# Editing a Minibinder Against a Winged Helix-Turn-Helix Regulator

The target is a winged helix-turn-helix transcriptional regulator from Cytophagales.

Target sequence: MTHDTKRLTRIMKALANENRLELYLQIRRQEAVAVAVPTGCECFVSDIAAKMKIGAPTISHHIKELESAELITVQKVGKQITAAINEETLRYLQTIFKV

Starting binder sequence: NKVVKEFKKLLKEFKKALKKPKKEQKKVFKKILKYMEDNKDKFEEFEYFGYENLDEKKLDEETEDFFENNDKDDRVTFFEYALKDAEQ

Every structure and every verdict below is a prediction model's view of the interface, not a laboratory result.

## Step 1: E45K and F66L

Two binder residues changed together. Glu45, in helix 3, touched the target's Ser60 and formed a salt bridge with its Lys64. Phe66, in helix 4, lay against the target's Pro57, Thr58 and His61. The double variant is expected to be a much weaker binder than the starting design, which stayed the best design so far. The model could not settle on a docked position, so no new contacts can be read. Lys45 would place a positive charge where Glu45 had faced a lysine, a likely source of trouble, though F66L may share the blame.

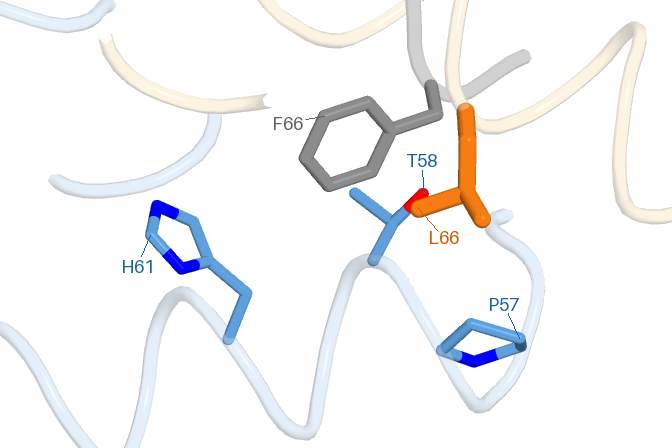
F66L, with the old side chain in gray, the new one in orange and the target's Pro57, Thr58 and His61 in blue. These views use one predicted model apiece and draw its polar contacts as dashes; the text follows the consensus of the predictions, so the two can differ.

## Step 2: E62D

Binder Glu62, in helix 4, rested on the target's Gly55 and Pro57 and hydrogen-bonded to the backbone of Ala56. This edit kept the negative charge but shortened the side chain. The variant is expected to be a stronger binder, so E62D was carried forward. Asp62 kept only the contact with Pro57. Elsewhere, the backbones of binder Phe66 and Asp74 gained hydrogen bonds to the target's Thr58 and His61, while Tyr48 lost touch with Gln80. The contacts at position 62 itself do not explain the gain.

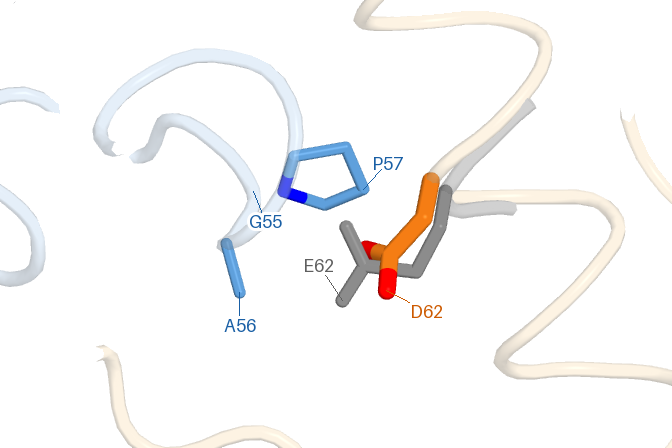
E62D beside the target's Gly55, Ala56 and Pro57.

## Step 3: Y48I, D62T and T77N

Tyr48, in helix 3 of the binder, lay across the target's Lys76, Lys79 and Ile81. Asp62 touched Pro57, and Thr77, in helix 5, touched His61. With all three replaced, the design is expected to be a weaker binder, and none of the edits was kept. Ile48 reached only Ile81. Thr62 still met Pro57, and Asn77 exchanged its His61 contact for a hydrogen bond to Glu65. The backbone bond from Phe66 to Thr58 disappeared. Isoleucine, smaller than tyrosine and not aromatic, probably covers the lysines less well, but the other edits could also have contributed.

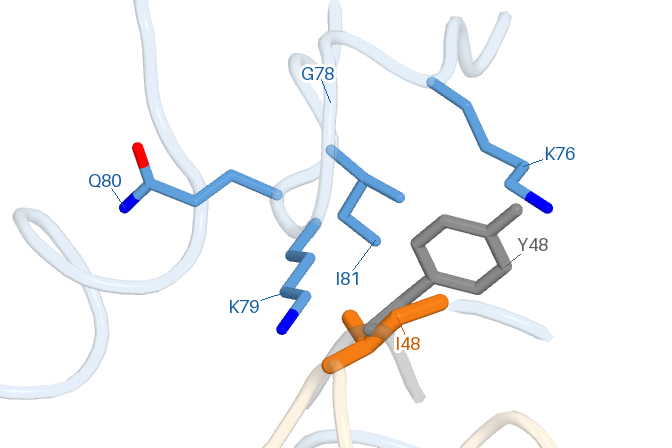
Y48I beside the target's Lys76, Gly78, Lys79, Gln80 and Ile81.

## Step 4: Y48F

Here Tyr48 changed alone, again from its place against the target's Lys76, Lys79 and Ile81. Phenylalanine keeps the aromatic ring and drops only the hydroxyl. The variant is expected to bind about as strongly as the best design so far, which was left unchanged. Phe48 still lay against Lys79 and Ile81 but no longer touched Lys76. The ring, rather than the hydroxyl, therefore seems to do most of the work here.

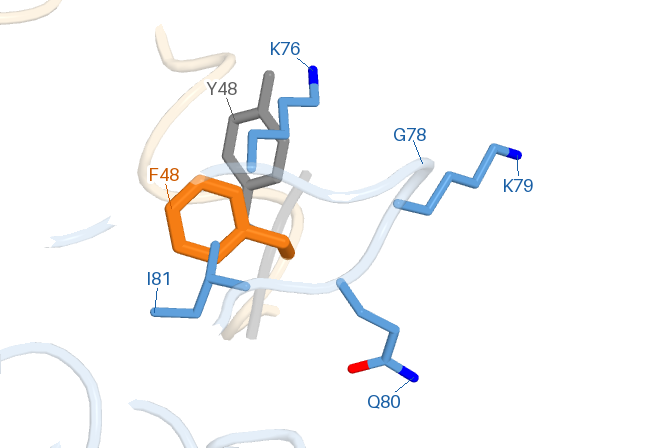
Y48F beside the target's Lys76, Gly78, Lys79, Gln80 and Ile81.

## Step 5: N69I and Y81H

Binder Asn69, in helix 4, touched the target's Asn19 and Thr58, hydrogen-bonded to Asn19, and made a backbone hydrogen bond to Asn17. Tyr81, in helix 5, touched His61, Lys64 and Glu65 and hydrogen-bonded to Glu65. The pair of edits is expected to give a stronger binder, and both were carried forward. Ile69 kept everything except the hydrogen bond to Asn19. His81 kept Lys64 and the bond to Glu65 but lost His61. The backbone bonds from Phe66 and Asp74 were also gone. Isoleucine's nonpolar surface may suit its place against Thr58, but this step cannot divide the credit.

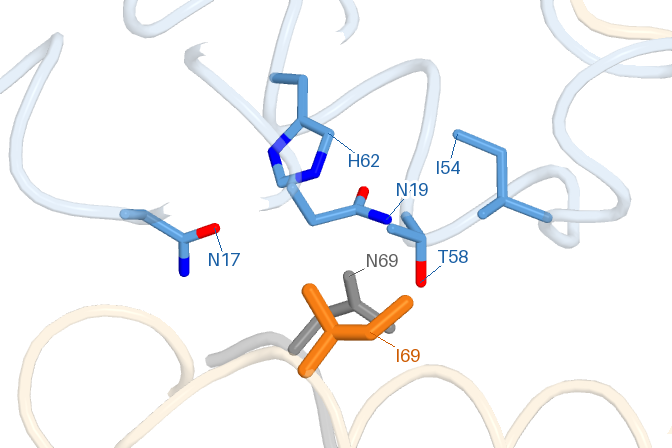
N69I beside the target's Asn17, Asn19, Ile54, Thr58 and His62.

## Step 6: F29V, Y48F and F49K

Phe29, in helix 2 of the binder, only grazed the target's Pro57. Tyr48 held its usual place over Lys76, Lys79 and Ile81. Phe49, in a loop, was surrounded by Val45, Ala56, Ile59, Ser60 and Ile81. The triple variant is expected to be a much weaker binder, and the best design so far stood. No reliable docked arrangement emerged. Since Y48F alone had mattered little in an earlier background, suspicion falls on the other two edits, especially the charged lysine placed among mostly nonpolar neighbors.

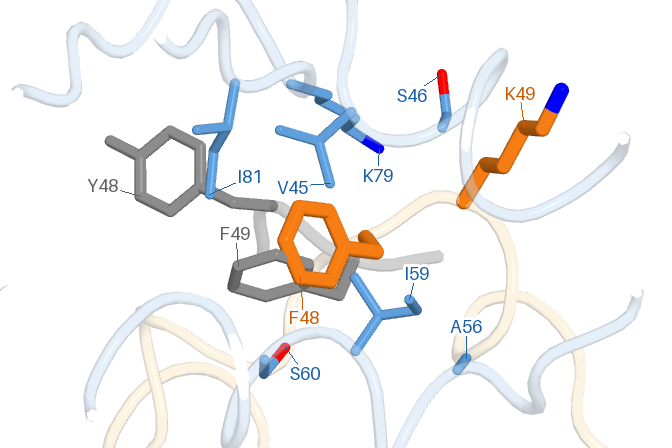
Y48F and F49K beside the target's Val45, Ser46, Ala56, Ile59, Ser60, Lys79 and Ile81.

## Step 7: L33F and D74Q

Leu33, in helix 2 of the binder, touched the target's Pro57. Asp74, in helix 5, formed a salt bridge with Arg20 and both touched and hydrogen-bonded to His61, despite lying near the like-charged Glu65. Changing both is expected to yield a much weaker binder, so neither edit was kept. The docking was again unresolved. Glutamine is neutral and cannot replace the salt bridge to Arg20, which may be part of the reason; the share due to L33F is unknown.

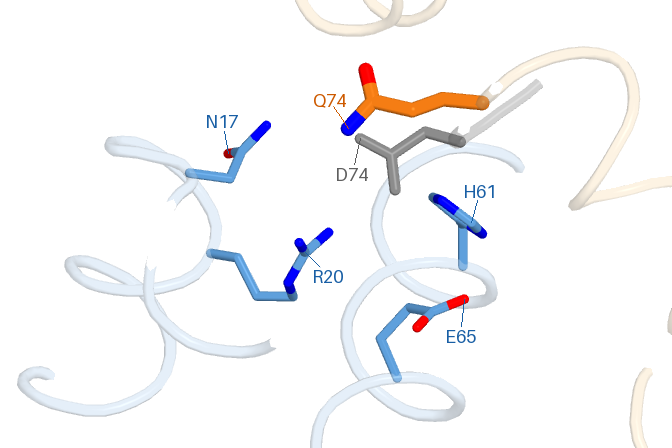
D74Q beside the target's Asn17, Arg20, His61 and Glu65.

## Step 8: N53G, I69N and R75Q

Neither Asn53, in a binder loop, nor Arg75, in helix 5, had a lasting contact with the target. Ile69 lay against the target's Asn19 and Thr58, with its backbone bonded to Asn17. This combination is expected to be a much weaker binder, and the best design so far was retained. Asn69 kept those contacts and added a hydrogen bond to Asn19, while Gly53 and Gln75 still met nothing steadily. Asp74 gained a backbone bond to His61, and Phe66 lost touch with that same residue. These contacts do not explain so large a drop.

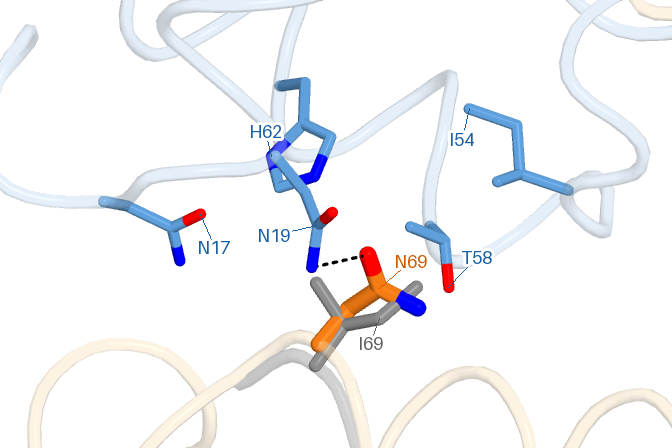
I69N beside the target's Asn17, Asn19, Ile54, Thr58 and His62.

## Step 9: D62E, F78L and D85I

Asp62 touched the target's Pro57. Two residues of binder helix 5 changed with it: Phe78, which lay against Pro57 and His61, and Asp85, which formed a salt bridge with Lys64. The result is expected to be a much weaker binder, and all three edits were dropped. The model gave no dependable placement. Isoleucine cannot form the salt bridge to Lys64, a plausible part of the loss, but the three effects cannot be separated.

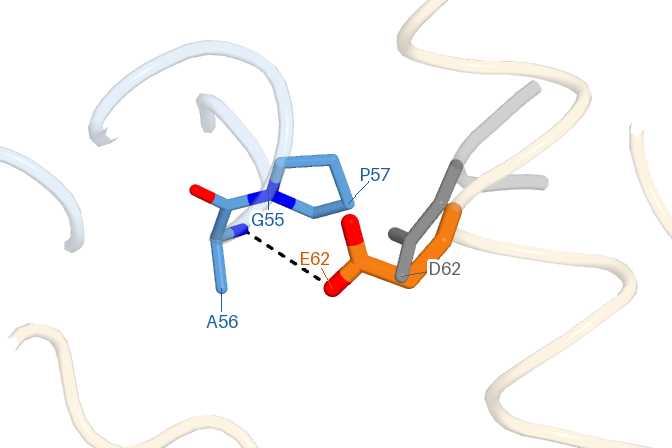
D62E beside the target's Gly55, Ala56 and Pro57.

## Step 10: D65E, I69N and H81Y

Binder Asp65, in helix 4, touched the target's Ile54 and hydrogen-bonded to Thr58 and to the backbone of Gly55. Ile69 held its place by Asn17, Asn19 and Thr58, and His81 touched Lys64 and hydrogen-bonded to Glu65. Together the edits are expected to make a weaker binder, so the best design so far did not change. Glu65 kept its predecessor's contacts and also touched Thr58, and Tyr81 regained His61. Asn69, however, kept only a hydrogen bond to Asn19. Phe66 lost His61, and Asp74 lost its salt bridge with Arg20. That lost charge pairing may have contributed.

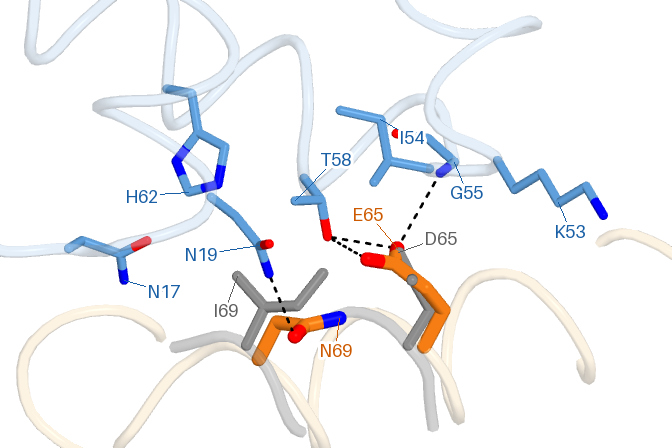
D65E and I69N beside the target's Asn17, Asn19, Lys53, Ile54, Gly55, Thr58 and His62.

## Step 11: F66L and N70Q

Phe66 lay against the target's Pro57, Thr58 and His61. Asn70, in a neighboring binder loop, made only glancing contact with Asn17, Arg20, Thr58, His61 and His62. The double variant is expected to be a much weaker binder, and neither edit was kept. Leu66 touched the same three residues, and Gln70 settled on His61, but the whole binder shifted. Phe46 newly met Ala56 and Pro57, and Tyr48 met Gln80; Asp62 lost Pro57, and Asp65 lost both hydrogen bonds. Leucine lacks phenylalanine's aromatic ring and may hold this spot less firmly, though N70Q could also be responsible.

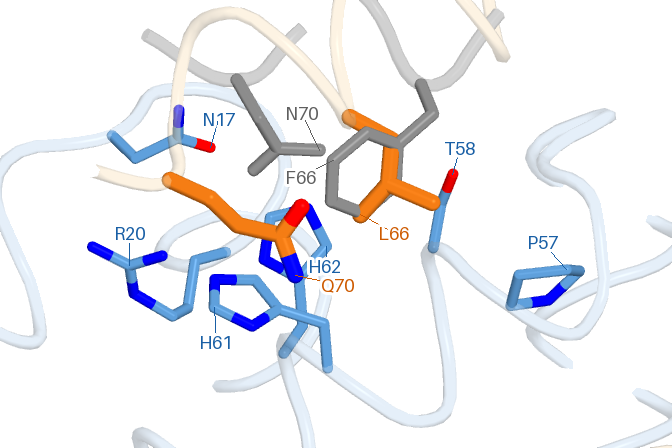
F66L and N70Q beside the target's Asn17, Arg20, Pro57, Thr58, His61 and His62.

## Step 12: N70S and D74L

Asn70 again offered only glancing contacts, while Asp74 held its salt bridge with the target's Arg20 and its hydrogen bond to His61. With both changed, the design is expected to be a much weaker binder, and the best design so far remained in place. Ser70 had no steady partner, and Leu74 merely touched His61. Phe29 gained Pro57 and Glu47 gained a salt bridge with Lys79, but Phe66 lost Thr58 and Ile69 lost Asn17 and Asn19. Leucine has no charge to offer Arg20, a likely contributor to the loss.

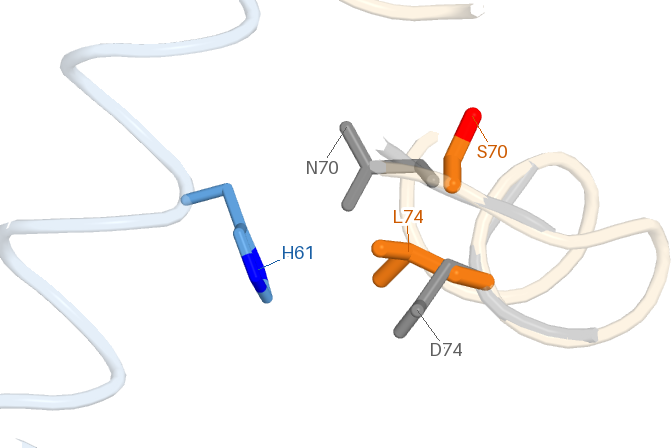
D74L and N70S beside the target's His61, with the old binder laid onto the new pose.

## Step 13: Y51R and N70H

Tyr51, in a binder loop, lay against the target's Ala56, and Asn70 made its usual glancing contacts. The pair is expected to be a much weaker binder, and both edits were discarded. No trustworthy pose was found. Arginine puts a charge where an aromatic ring had met a nonpolar alanine, which may be unfavorable, but N70H was not tested separately.

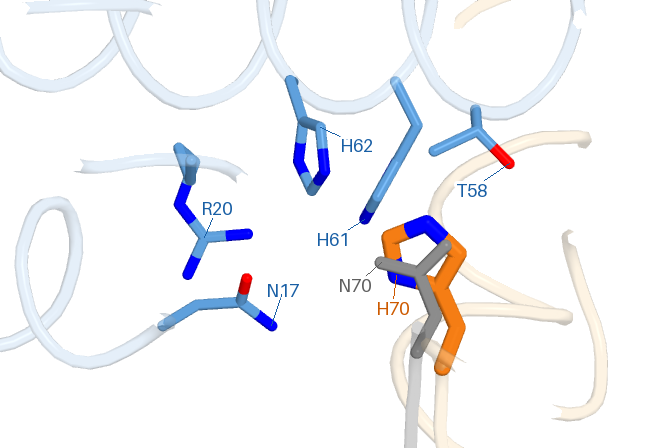
N70H beside the target's Asn17, Arg20, Thr58, His61 and His62.

## Step 14: Y48I, D62I and H81N

Tyr48 covered the target's Lys76, Lys79 and Ile81; Asp62 touched Pro57; His81 touched Lys64 and hydrogen-bonded to Glu65. The triple variant is expected to be a much weaker binder, so nothing was carried forward. Ile48 lost Lys79, whereas Ile62 and Asn81 kept the contacts of the residues they replaced. Phe66 lost His61. The missing aromatic ring at position 48 may matter, but these modest changes do not account for the size of the drop.

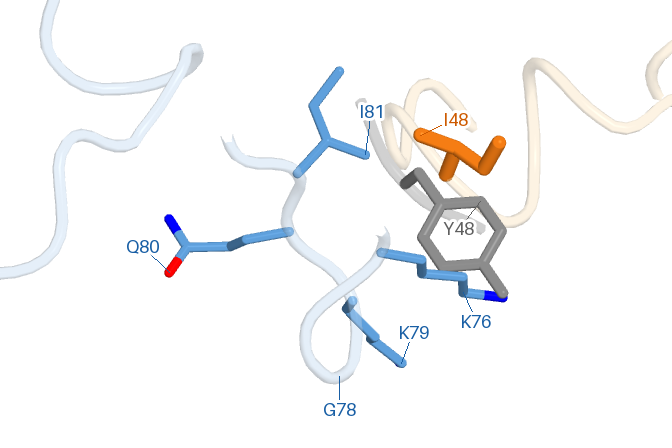
Y48I beside the target's Lys76, Gly78, Lys79, Gln80 and Ile81.

## Step 15: D74P

This single edit replaced Asp74, with its salt bridge to the target's Arg20 and its contact and hydrogen bond with His61. The variant is expected to be a much weaker binder, and Asp74 stayed. The docked position was lost. Proline has no charge to pair with Arg20, which probably contributes, and it is often poorly tolerated within helices.

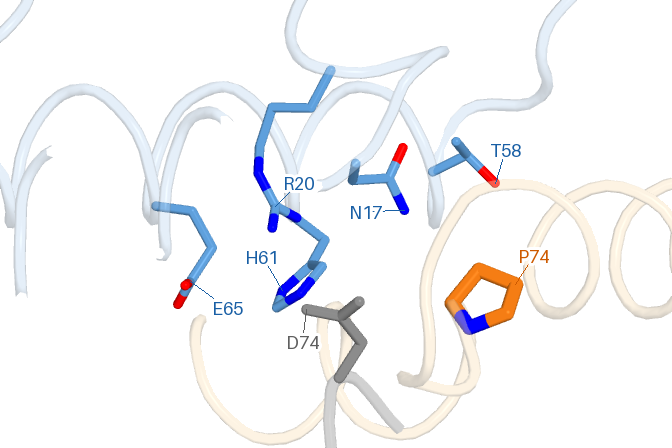
D74P beside the target's Asn17, Arg20, Thr58, His61 and Glu65, with the variant laid onto the earlier design's pose.

## Step 16: E45I, D65E and D73E

Glu45 touched the target's Ser60 and paired with Lys64. Asp65 touched Ile54 and hydrogen-bonded to Thr58 and the Gly55 backbone. Asp73, in binder helix 5, had no steady contact. The three edits together are expected to give a stronger binder, and all were carried forward. Ile45 lay against Ala56, Pro57 and Ser60, Glu65 preserved Asp65's contacts, and Glu73 formed a salt bridge with Lys13. The added nonpolar contact and the new charge pair are both plausible reasons, but their shares are unknown.

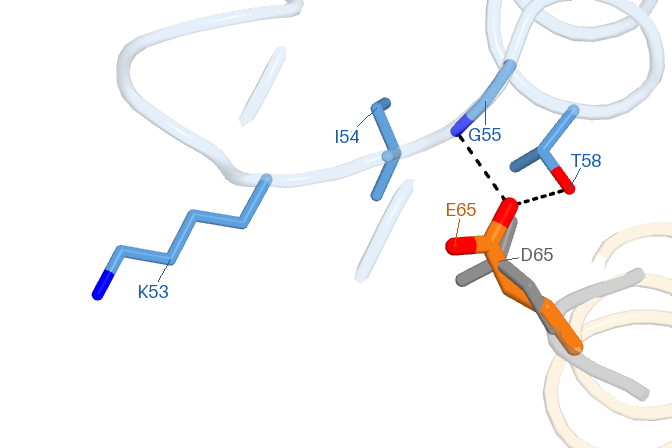
D65E beside the target's Lys53, Ile54, Gly55 and Thr58.

## Step 17: I69N

Ile69 changed alone, from its position against the target's Asn19 and Thr58 with a backbone bond to Asn17. The variant is expected to be a weaker binder, so Ile69 was kept. Asn69 retained Asn17 and Asn19 and gained a hydrogen bond to Asn19, but lost Thr58. Nearby, Glu65 touched Thr58 and Asn70 hydrogen-bonded to it, while Phe66 lost His61. Nonpolar surface at position 69 seems to be worth more than the extra polar bond.

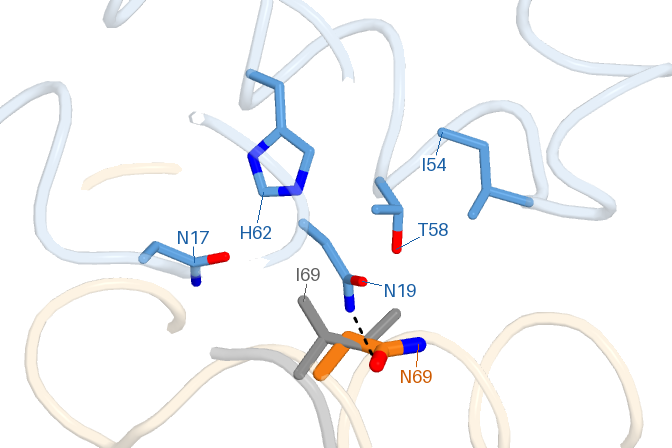
I69N beside the target's Asn17, Asn19, Ile54, Thr58 and His62.

## Step 18: E65D, I69N and H81Y

Glu65 held the target's Ile54, Gly55 and Thr58; Ile69 held Asn17, Asn19 and Thr58; His81 held Lys64 and Glu65. Changing all three is expected to make a weaker binder, and the best design so far was unchanged. Asp65 kept both hydrogen bonds but lost Ile54. Asn69 kept Ile69's contacts and added its bond to Asn19, Tyr81 regained His61, and Thr77 gained a hydrogen bond to His61. Since I69N alone was predicted to weaken binding, it may explain much of this result.

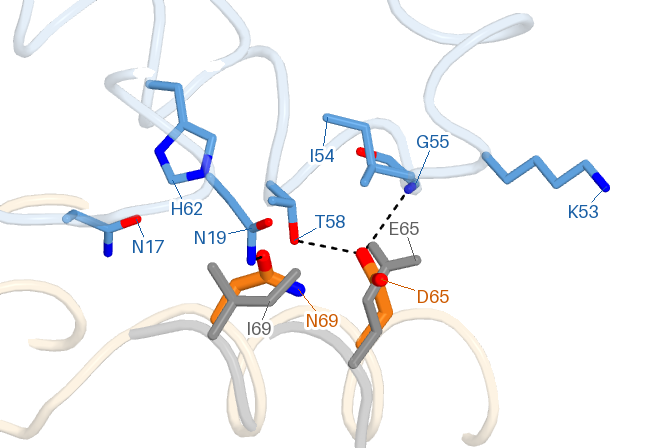
I69N and E65D beside the target's Asn17, Asn19, Lys53, Ile54, Gly55, Thr58 and His62.

## Step 19: Y48F, E65D and I69N

Tyr48 lay over the target's Lys76, Lys79 and Ile81, while Glu65 and Ile69 held the contacts just described. This variant, too, is expected to be a weaker binder, and none of its edits was adopted. Phe48 kept all of Tyr48's contacts, Asp65 again lost only Ile54, and Asn69 again added a bond to Asn19. The loss of nonpolar surface at position 69 is the likeliest common thread.

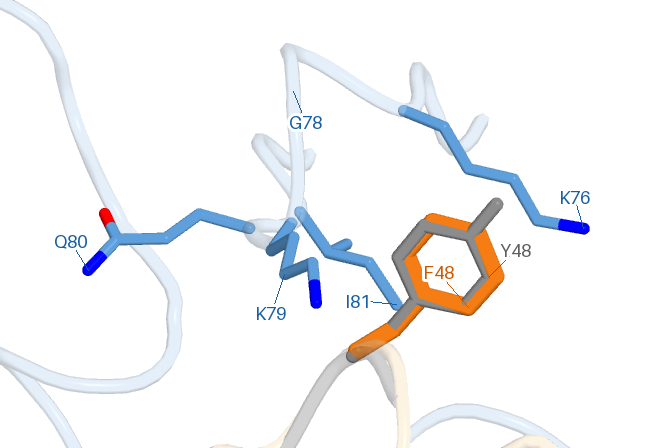
Y48F beside the target's Lys76, Gly78, Lys79, Gln80 and Ile81.

## The Final Design

The best design overall is the one from step 16, which carries E45I, E62D, D65E, N69I, D73E and Y81H. It is expected to be a much stronger binder than the starting design, and the model is confident in its docked position.

Final binder sequence: NKVVKEFKKLLKEFKKALKKPKKEQKKVFKKILKYMEDNKDKFEIFEYFGYENLDEKKLDEDTEEFFEINDKEDRVTFFEHALKDAEQ

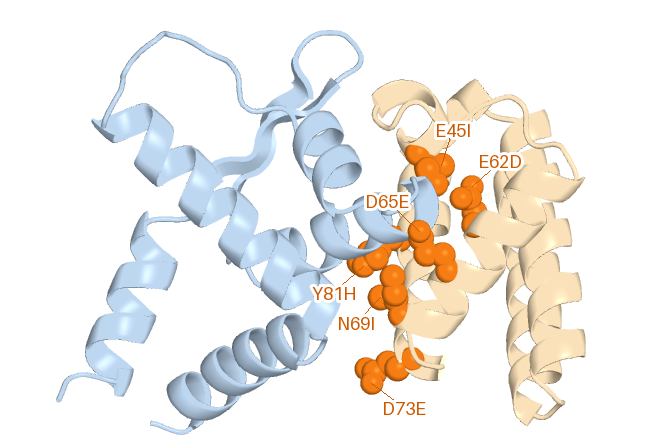
The whole final complex, with the target in pale blue, the binder in pale orange and the side chains that differ from the start as orange spheres.

## What This Target Wants from a Binder

The predictions favor a nonpolar and aromatic core ringed by well-placed acids. Around the target's Pro57, the final binder uses Ile45, Tyr51, Phe66 and Phe78, with Phe49 nearby against Ile59, Ile63 and Ile81. Replacements at 49, 51, 66 and 78 all came in much weaker combinations, so keeping these aromatics is prudent rather than proven. Position 48 wants an aromatic ring: phenylalanine alone was predicted to match tyrosine, while isoleucine appeared only in weaker combinations.

Position 69 gives one of the clearest lessons. Isoleucine is favored over asparagine, even though asparagine gains a hydrogen bond to the target's Asn19.

Acids suit the positions facing the target's basic residues: Asp74 toward Arg20, Glu73 toward Lys13, Glu44 toward Lys64 and Lys76, and Asp85 toward Lys64. Asp74 deserves the most protection, since proline alone was predicted to be very damaging, and glutamine and leucine fared badly in combinations. At position 62, aspartate is favored over glutamate, for reasons the contacts do not show. At 65, either acid keeps the hydrogen bonds to Gly55 and Thr58, and the choice between them remains open, as does histidine or tyrosine at 81.

What to avoid, on these predictions, is an uncharged residue at 74 or a polar one at 69. Lysine at 45 or 49 and arginine at 51 are also poor bets, though none was tested alone.